The binder covers a surface of a DUF1499 domain-containing protein from Gammaproteobacteria where a hydrophobic loop runs between two strands, flanked by further loops. It is an antibody Fv, and its residues are marked VH or VL and numbered sequentially along each chain. All structures and shifts in binding described here are computed, and none has been checked by measurement.

Target: MGILAGRRPKYLGARDGKLAPCSWKPNCVSSQSEGRHFIKPMQFNYEPSVAWAKLKAILGSMPGVNIVANDGFYLHAECSSSVLGFVDDLELLLIPEEKICHIRSAARLGLSDLGVNRKRANFIRQRFDQ

Starting binder: VH: QVQLQQSGPRLVRPSQTLSLTCAISGDSVSGKAVAISWIRQSPSRGLEWLGRTLIGGGIGNYYAVSVKSRITVNPDTSRNQFTLQLNSVTPEDTALYYCARTALDLETKKVSFYWGQGTLVTVSS VL: QSALTQPASVSGSPGQSITISCTGTSSEVRKGNGVSWYQQHPDKAPKVLLYDDSKRPSGVSSRFSGSKSGNTASLTISGLQAEDQADYHCSSRLSPDLDVFGGGTKLTVL

In silico complex, binder last:
């Protein structure tokens, strides 16, 4: 298998209201996963467009986060490490009728992310709930 | 203990390919996330980043937009060597070329930095 | 390329503290992926003094410290010594395929 490192994975995106599943590797968290990969989604009780704008503002304030796709209530951001330049892929999918925004954050390369993706997802949710 | 030894020709004619090798000794990539970077320095442009090879469960390359169409880095991880190739060179590619290694030890979380000695490459007829 | 702005030169006397600035856009400094600082003596490769704005690699003197305020990162050298006479560069990563360097600052120790 050839490694196409550095390129955006083709499995990213939303399909039928779902983000890609996490692999078994401890380098991915998702609000649509179970077990050790699980992280709580963002929940809200107001207009979806207001929630979405708040989420984009949070991402815009985060160092090293670069939004590379934003279509409707789907968003993909590349998150790079400060010293090495490894890239994590962050995805948000807001489901308006459920008033939930799902999140997936995963390392593009490597086996373990040393908890970075979980910390990132928790930070976003905590800022969103403020 | 970690050393980066650079090798390659010091004179290259315009339109030819510049080829430089960075050989790393005294280090293992086991248990580490590693970045190998190429940077060049000239009096007129100062320090200029050219590209980065990432090693950590896979190998990935990122190249500076300014040289992306002409640059390739060929990793040979079995020999711990990284070869820079820059195609279609002009006199503006004359510079002191460095390779550099940044590593994160996944167990200790310590970060280390090493630079090669530099290779002055002149592009002229 | 978008360049980080550094003063061309600074000077100080032994024992003094000096500060070298590195100013850019919000994406280069305030929201960037951490500013790094390098020391370069004549005819030598650069040496990393600081990364992630203020972190020191092992073996770098605590006389070197870093900070960031708004769109300006700063390197402070306390207890200036003759061997600190060198060029100093800052850098930042804007995206996976773009690292930028400042123009450099020549420090003269008088």
């Amino acid at each position: 298998m050839g490694i196409l490192a550095g390129r955006r994975p083709k499995y990213l995106g939303a399909r039928d209201g779902k983000l890609a599943p996490c692999s078994w590797k401890p380098n991915c968290v998702s609000s649509q996963s179970e077990g050790r990969h699980f992280i709580k989604p963002m929940q809200f009780n107001y207009e979806p467009s207001v929630a979405w704008a708040k989420l984009k503002a949070i991402l815009g304030s985060m160092p090293g986060v670069n939004i590379v796709a934003n279509d409707g209530f789907y968003l993909h951001a590349e998150c790079s490490s400060s010293v090495l330049g490894f890239v994590d892929d962050l995805e948000l999918l807001l489901i308006p009728e459920e008033k939930i925004c799902h999140i997936r954050s995963a390392a593009r390369l490597g086996l373990s992310d040393l908890g970075v993706n979980r910390k990132r997802a928790n930070f976003i949710r905590q800022r969103f709930d403020q | 203990q970690v050393q980066l030894q650079q090798s390659g020709p010091r004179l290259v004619r315009p339109s030819q390919t510049l080829s430089l090798t960075c050989a790393i000794s005294g280090d293992s990539v086991s248990g580490k996330a590693v970045a190998i970077s190429w940077i060049r320095q000239s009096p007129s442009r100062g320090l200029e980043w050219l590209g980065r090879t990432l090693i950590g469960g896979g190998i990935g390359n990122y190249y500076a937009v300014s040289v992306k169409s002409r640059i390739t880095v060929n990793p040979d991880t079995s020999r711990n060597q990284f070869t820079l190739q820059l195609n279609s060179v002009t006199p503006e590619d004359t510079a002191l070329y460095y390779c550099a290694r940044t590593a994160l030890d996944l167990e200790t979380k310590k970060v280390s930095f090493y630079w090669g000695q530099g290779t002055l490459v002149t592009v002229s007829s | 390329q978008s360049a980080l702005t550094q003063p061309a030169s600074v000077s100080g006397s032994p024992g003094q503290s000096i500060t070298i600035s590195c100013t850019g856009t919000s994406s280069e400094v305030r929201k960037g992926n951490g500013v790094s600082w390098y020391q370069q003596h004549p005819d030598k490769a650069p040496k990393v003094l600081l990364y992630d704005d203020s972190k020191r690699p092992s073996g770098v003197s605590s006389r070197f410290s870093g900070s960031k305020s708004g769109n300006t990162a700063s390197l402070t050298i306390s207890g200036l010594q003759a061997e600190d006479q060198a060029d100093y560069h800052c850098s930042s990563r804007l995206s996976p395929d773009l690292d930028v360097f400042g123009g450099g600052t020549k420090l003269t120790v008088l």

Each design is compared with the parent sequence, the best one up to that point.

## VH position 55

Changing VH isoleucine 55 to phenylalanine leaves the predicted hold on the target about as it was, and the parent sequence stays. Either side chain at this CDR-H2 position only grazes target Phe86, so the ring seems to add little.

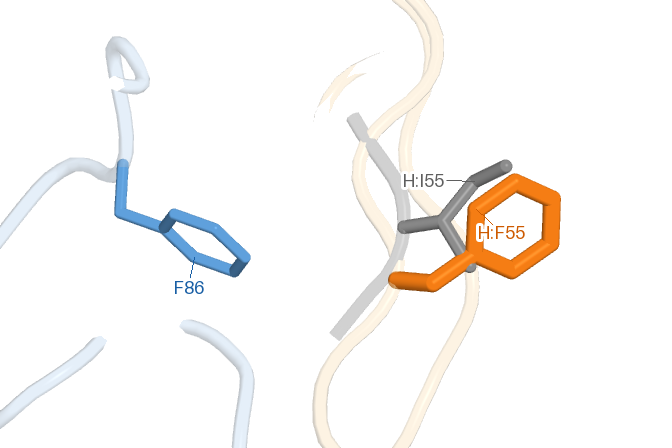
VH isoleucine 55 to phenylalanine near target Phe86, with the old side chain gray, the new one orange and the target blue. Dashes in these pictures mark polar contacts in a single prediction; the text follows the consensus of the predictions, so the two can differ.

## VL positions 32 and 93

Changing VL glycine 32 to aspartate together with VL arginine 93 to leucine gives a large loss in predicted binding, and both are dropped. In the parent sequence, VL Arg93 in CDR-L3 hydrogen-bonds to the backbone of target Ser81 and Ser82 and rests on Gly85. VL Gly32 in CDR-L1 skims target Pro63 and Gly64. The variant cannot be placed reliably on the target, and neither change can be blamed alone.

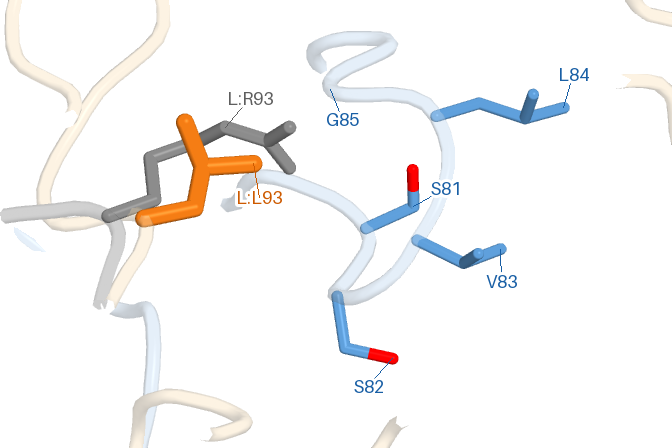
VL arginine 93 to leucine, laid onto the earlier pose beside target Ser81 to Gly85.

## VH position 33

With VH alanine 33 changed to lysine, the binder is predicted to engage the target more strongly, and this becomes the parent sequence. Both residues lie against target Phe86 from CDR-H1. Lysine's long hydrocarbon stem may cover the ring better than a methyl group does.

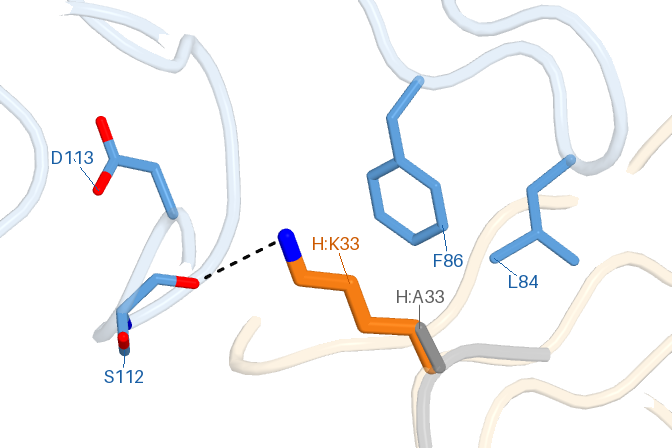
VH alanine 33 to lysine, with target Leu84, Phe86, Ser112 and Asp113.

## VH position 34

Changing VH valine 34 to leucine is roughly neutral for predicted affinity and is not kept. This CDR-H1 residue stays marginal, brushing target Phe86 and now Leu84. Elsewhere, VH Leu106 gains contact with target Leu114 while VL Lys31 leaves target Met62.

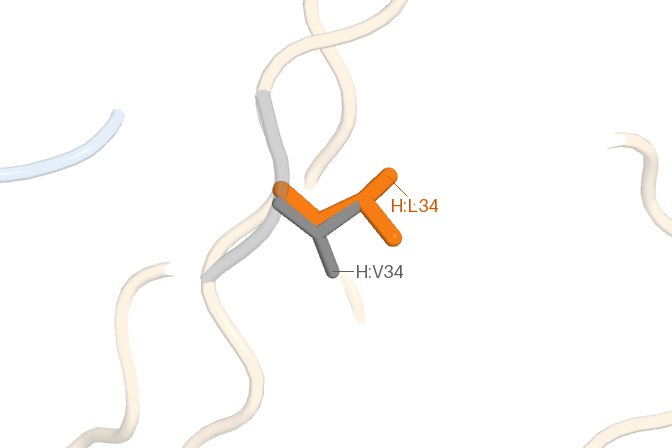
VH valine 34 to leucine, with no target residue close enough to draw.

## VL position 97

If VL aspartate 97 changes to serine, the complex is expected to form about as readily, so the parent sequence stands. Neither CDR-L3 residue keeps a steady contact with the target, which may be why the charge matters little.

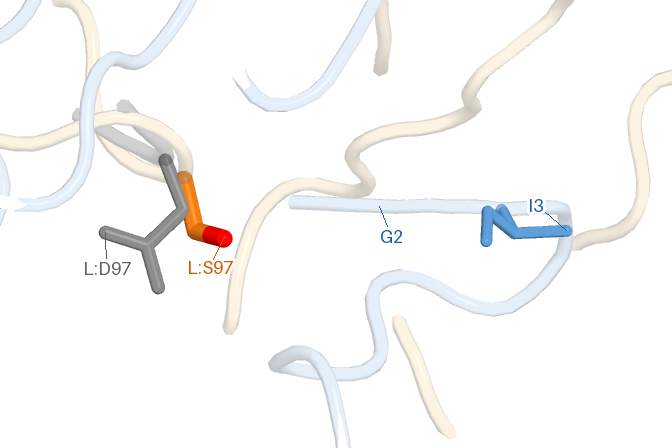
VL aspartate 97 to serine, with target Gly2 and Ile3.

## VH positions 60 and 106

VH glycine 60 to serine plus VH leucine 106 to phenylalanine is modelled as an affinity-neutral pair and is not kept. In CDR-H2, the serine remains at the fringe of target Gly6 and Leu109. In CDR-H3, the phenylalanine settles against target Leu114, which the leucine hardly reaches. The changes may each do little, or they may cancel.

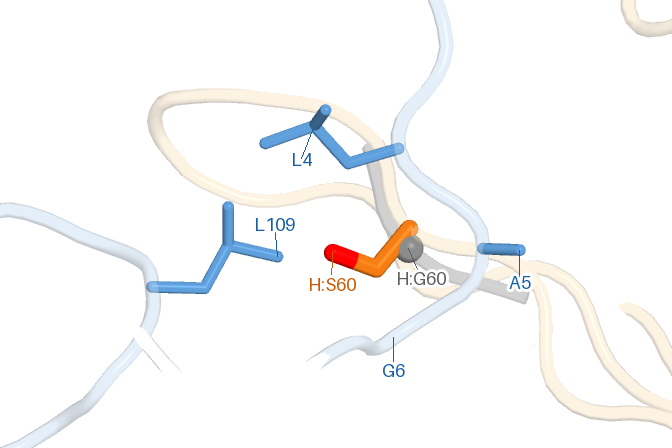
VH glycine 60 to serine, with target Leu4, Ala5, Gly6 and Leu109.

## VH position 55 again

Changing VH isoleucine 55 to valine leaves the modelled grip much the same, and isoleucine stays. Contact with target Phe86 remains slight, suggesting that side-chain size matters little among the hydrophobic residues tried here.

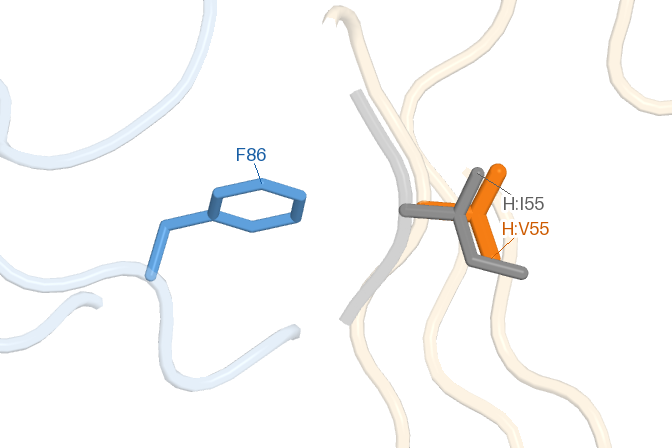
VH isoleucine 55 to valine near target Phe86.

## VH position 60

For VH glycine 60 to alanine, the predicted result is a gain in binding, and the change is carried forward. Glycine skims target Ala5, Gly6 and Leu109, and alanine only Leu109, so local contacts do not explain the gain. Elsewhere, VH Lys109 meets target Leu114 and the VL Leu94 backbone hydrogen-bonds to target Asn66, while VH Leu104 leaves target Leu84 and VL Lys31 leaves target Met62. Alanine may help by stiffening CDR-H2, though serine shows no such benefit in its paired design.

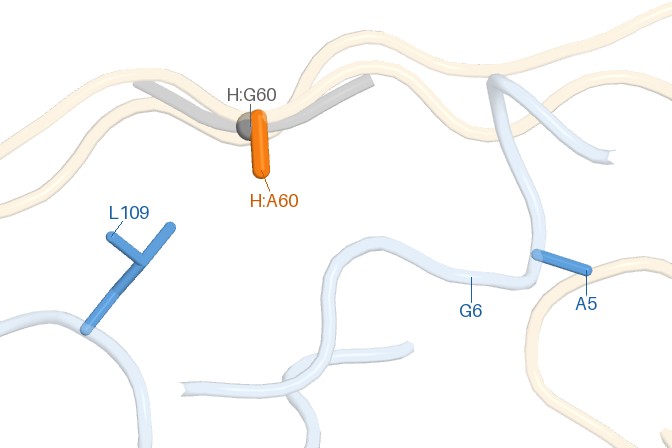
VH glycine 60 to alanine, with target Ala5, Gly6 and Leu109.

## VL position 93

The design changing VL arginine 93 to isoleucine is predicted to bind more strongly and becomes the parent sequence. It gives up hydrogen bonds to the backbone of target Ser81 and Ser82, keeps Gly85 and adds packing against Val83. VH Arg52 also reaches target Gly85 and VH Leu104 returns to target Leu84, while VL Lys31 loses its hydrogen bonds to target Gly60 and Gly64.

A compact nonpolar residue plausibly suits this hydrophobic loop better than a charged one. The earlier loss with leucine could reflect its different shape or the accompanying VL Asp32.

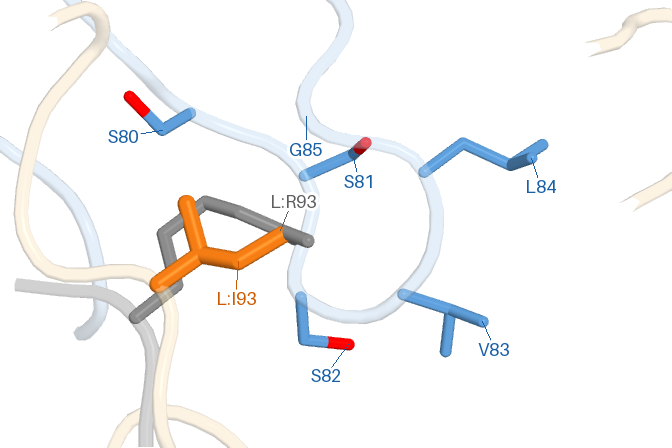
VL arginine 93 to isoleucine beside target Ser80 to Gly85.

## VH position 57

Changing VH glycine 57 to leucine sharply reduces predicted affinity and is discarded. The CDR-H2 glycine lightly touches target Leu109 and Gly110, whereas leucine presses on Lys25 and Gly110. The backbone hydrogen bond between VH Gly56 and target Gly110 disappears, as does packing of VH Tyr62 on target Val87 and VL Ile93 on target Gly85. Nonpolar bulk beside a charged lysine may shift the binder without offering much in return.

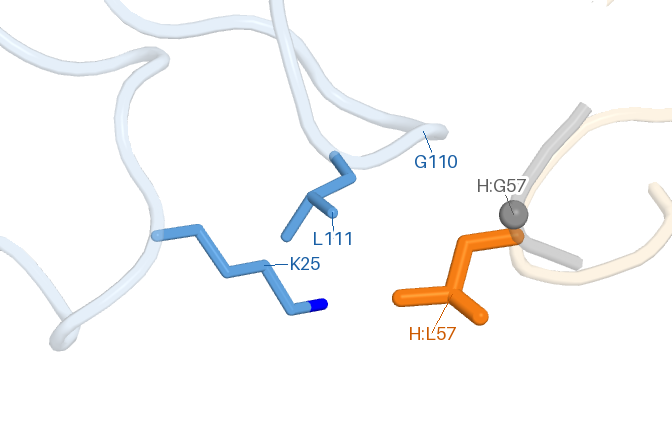
VH glycine 57 to leucine, with target Lys25, Gly110 and Leu111.

## VH position 54

If VH leucine 54 changes to tryptophan, the complex is expected to form far less readily, so leucine stays. It fits against target Gly85 and Phe86 from CDR-H2, while the variant has no dependable modelled placement. The indole ring is probably too large for that space.

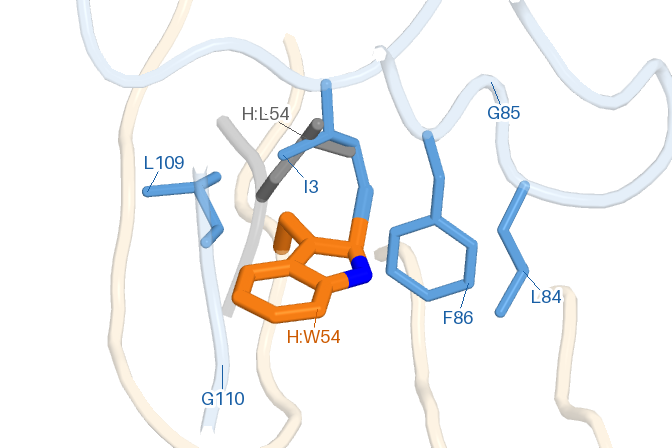
VH leucine 54 to tryptophan, with target Ile3, Leu84, Gly85, Phe86, Leu109 and Gly110.

## VL position 33

VL asparagine 33 to leucine is computed to be an affinity-reducing change and is dropped. The CDR-L1 asparagine sits against target Gly64 and Ser82, but leucine only brushes Pro63 and Gly64. A polar amide seems better matched to this patch of serine and exposed backbone.

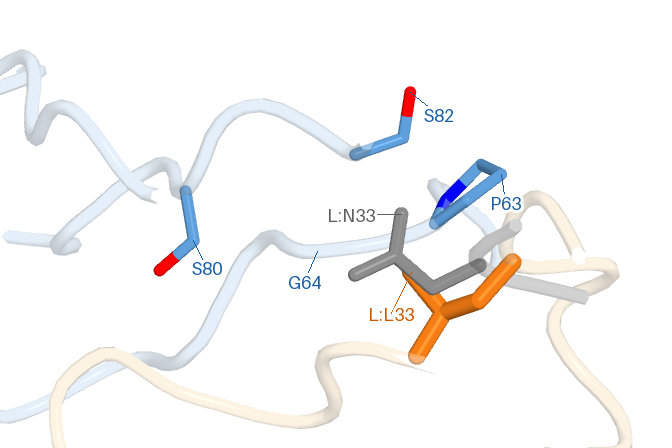
VL asparagine 33 to leucine, with target Pro63, Gly64, Ser80 and Ser82.

## VH positions 34 and 52

Changing VH valine 34 to tyrosine and VH arginine 52 to threonine leaves the predicted hold far looser, and neither is kept. In the parent sequence, VH Arg52 in CDR-H2 rests on target Gly85, and VH Val34 grazes target Leu84 and Phe86. No convincing binding arrangement emerges for the variant. Lost arginine packing, tyrosine's bulk or both could be responsible.

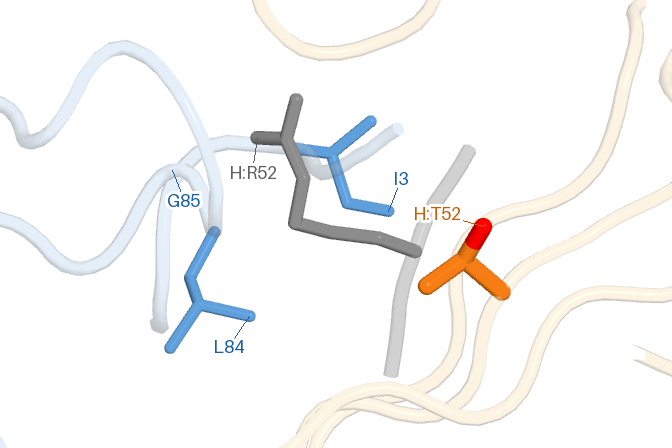
VH arginine 52 to threonine, with target Ile3, Leu84 and Gly85.

## VL position 31

For VL lysine 31 to arginine, the computed result is a loss of binding, and lysine stays. From CDR-L1, lysine contacts target Ser61 and hydrogen-bonds to the Val65 backbone, while arginine bonds to the backbone of Gly60 and Gly64 instead. Contacts appear elsewhere with target Val83 and Ser81, but VH Arg52 and VL Ile93 leave target Gly85, and VH Tyr62 leaves target Val87. Despite its matching charge, arginine may draw the binder away from that central packing.

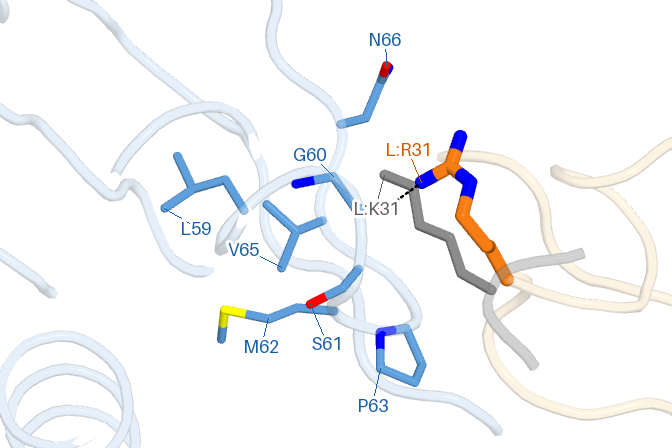
VL lysine 31 to arginine, with target Gly60, Ser61, Val65 and their neighbours.

## VH position 57 and VL position 32

With VH glycine 57 changed to aspartate and VL glycine 32 to tryptophan, the binder is predicted to engage the target more strongly, and both changes are kept. Where glycine makes only glancing contact, VH Asp57 forms a salt bridge with target Lys25, hydrogen-bonds to the Gly110 backbone and lies against Gly110 and Leu111. As with leucine here, VH Gly56 loses its bond to target Gly110, but aspartate supplies polar replacements. VL Trp32, like the glycine, scarcely reaches target Pro63. The contacts make the aspartate a plausible contributor, but no design separates the two changes.

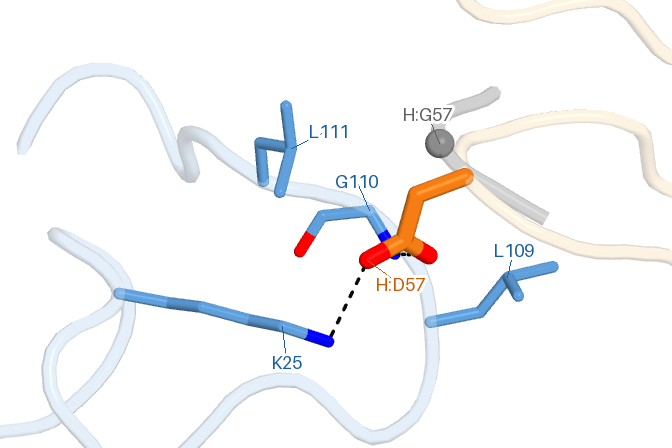
VH glycine 57 to aspartate, with target Lys25, Leu109, Gly110 and Leu111.

## VL position 96

Changing VL proline 96 to threonine is about neutral for predicted affinity, and proline stays. Both residues lie against target Glu78 and Val87 from CDR-L3. Threonine adds a hydrogen bond to target Glu78, while VL Asn33 loses contact with target Gly64. The new bond may merely replace one to water.

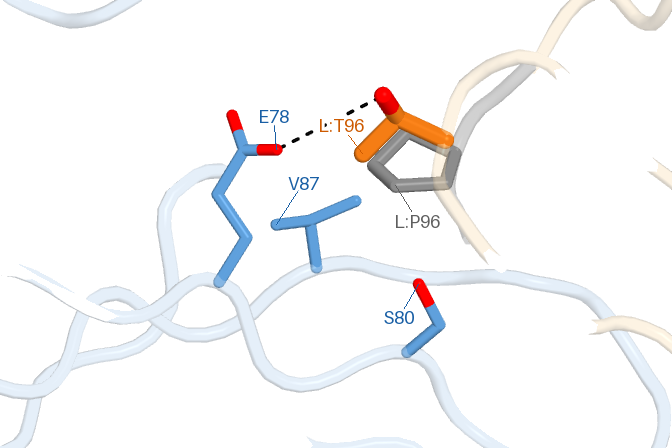
VL proline 96 to threonine, with target Glu78, Ser80 and Val87.

## The resulting sequence

The best design overall carries VH Lys33, Asp57 and Ala60 with VL Trp32 and Ile93. It is predicted to bind far better than the starting binder, and its interface is modelled with confidence.

Final binder: VH: QVQLQQSGPRLVRPSQTLSLTCAISGDSVSGKKVAISWIRQSPSRGLEWLGRTLIGDGIANYYAVSVKSRITVNPDTSRNQFTLQLNSVTPEDTALYYCARTALDLETKKVSFYWGQGTLVTVSS VL: QSALTQPASVSGSPGQSITISCTGTSSEVRKWNGVSWYQQHPDKAPKVLLYDDSKRPSGVSSRFSGSKSGNTASLTISGLQAEDQADYHCSSILSPDLDVFGGGTKLTVL

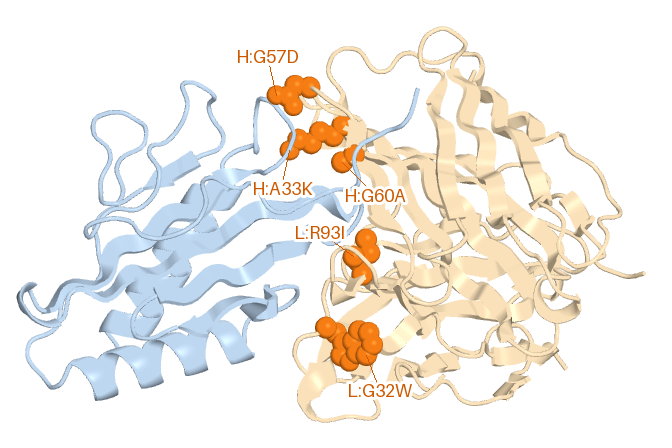
The whole final complex, with the target pale blue, the binder pale orange and side chains that differ from the start as orange spheres.

## What the target wants

The predictions favor close, largely nonpolar packing around target Val83 to Val87. VH Phe113, VL Tyr51 and VL Ile93 cover target Val83, and VH Ala35, Thr102 and Leu104 surround target Leu84. Target Gly85 and Phe86 suit a medium aliphatic residue at VH 54, with the long side chains of VH Arg52 and Lys33 alongside. VH Tyr62 and VL Pro96 cover target Val87.

Around that core, the models favor polar partners. VL Asn33 bonds to the backbone of target Ser80, VL Asp52 to target Ser82, VH Tyr62 to target Arg108, and VH Lys33 to the backbone of target Ser112. An aspartate at VH 57 facing target Lys25 is favored, at least together with VL Trp32, as is alanine at VH 60.

The predictions argue against a large ring at VH 54, leucine at VH 57 or VL 33, and arginine at VL 31. They also disfavor VL Asp32 paired with Leu93, and VH Tyr34 paired with Thr52. The changes tried at VH 55, VL 96 and VL 97 make little predicted difference.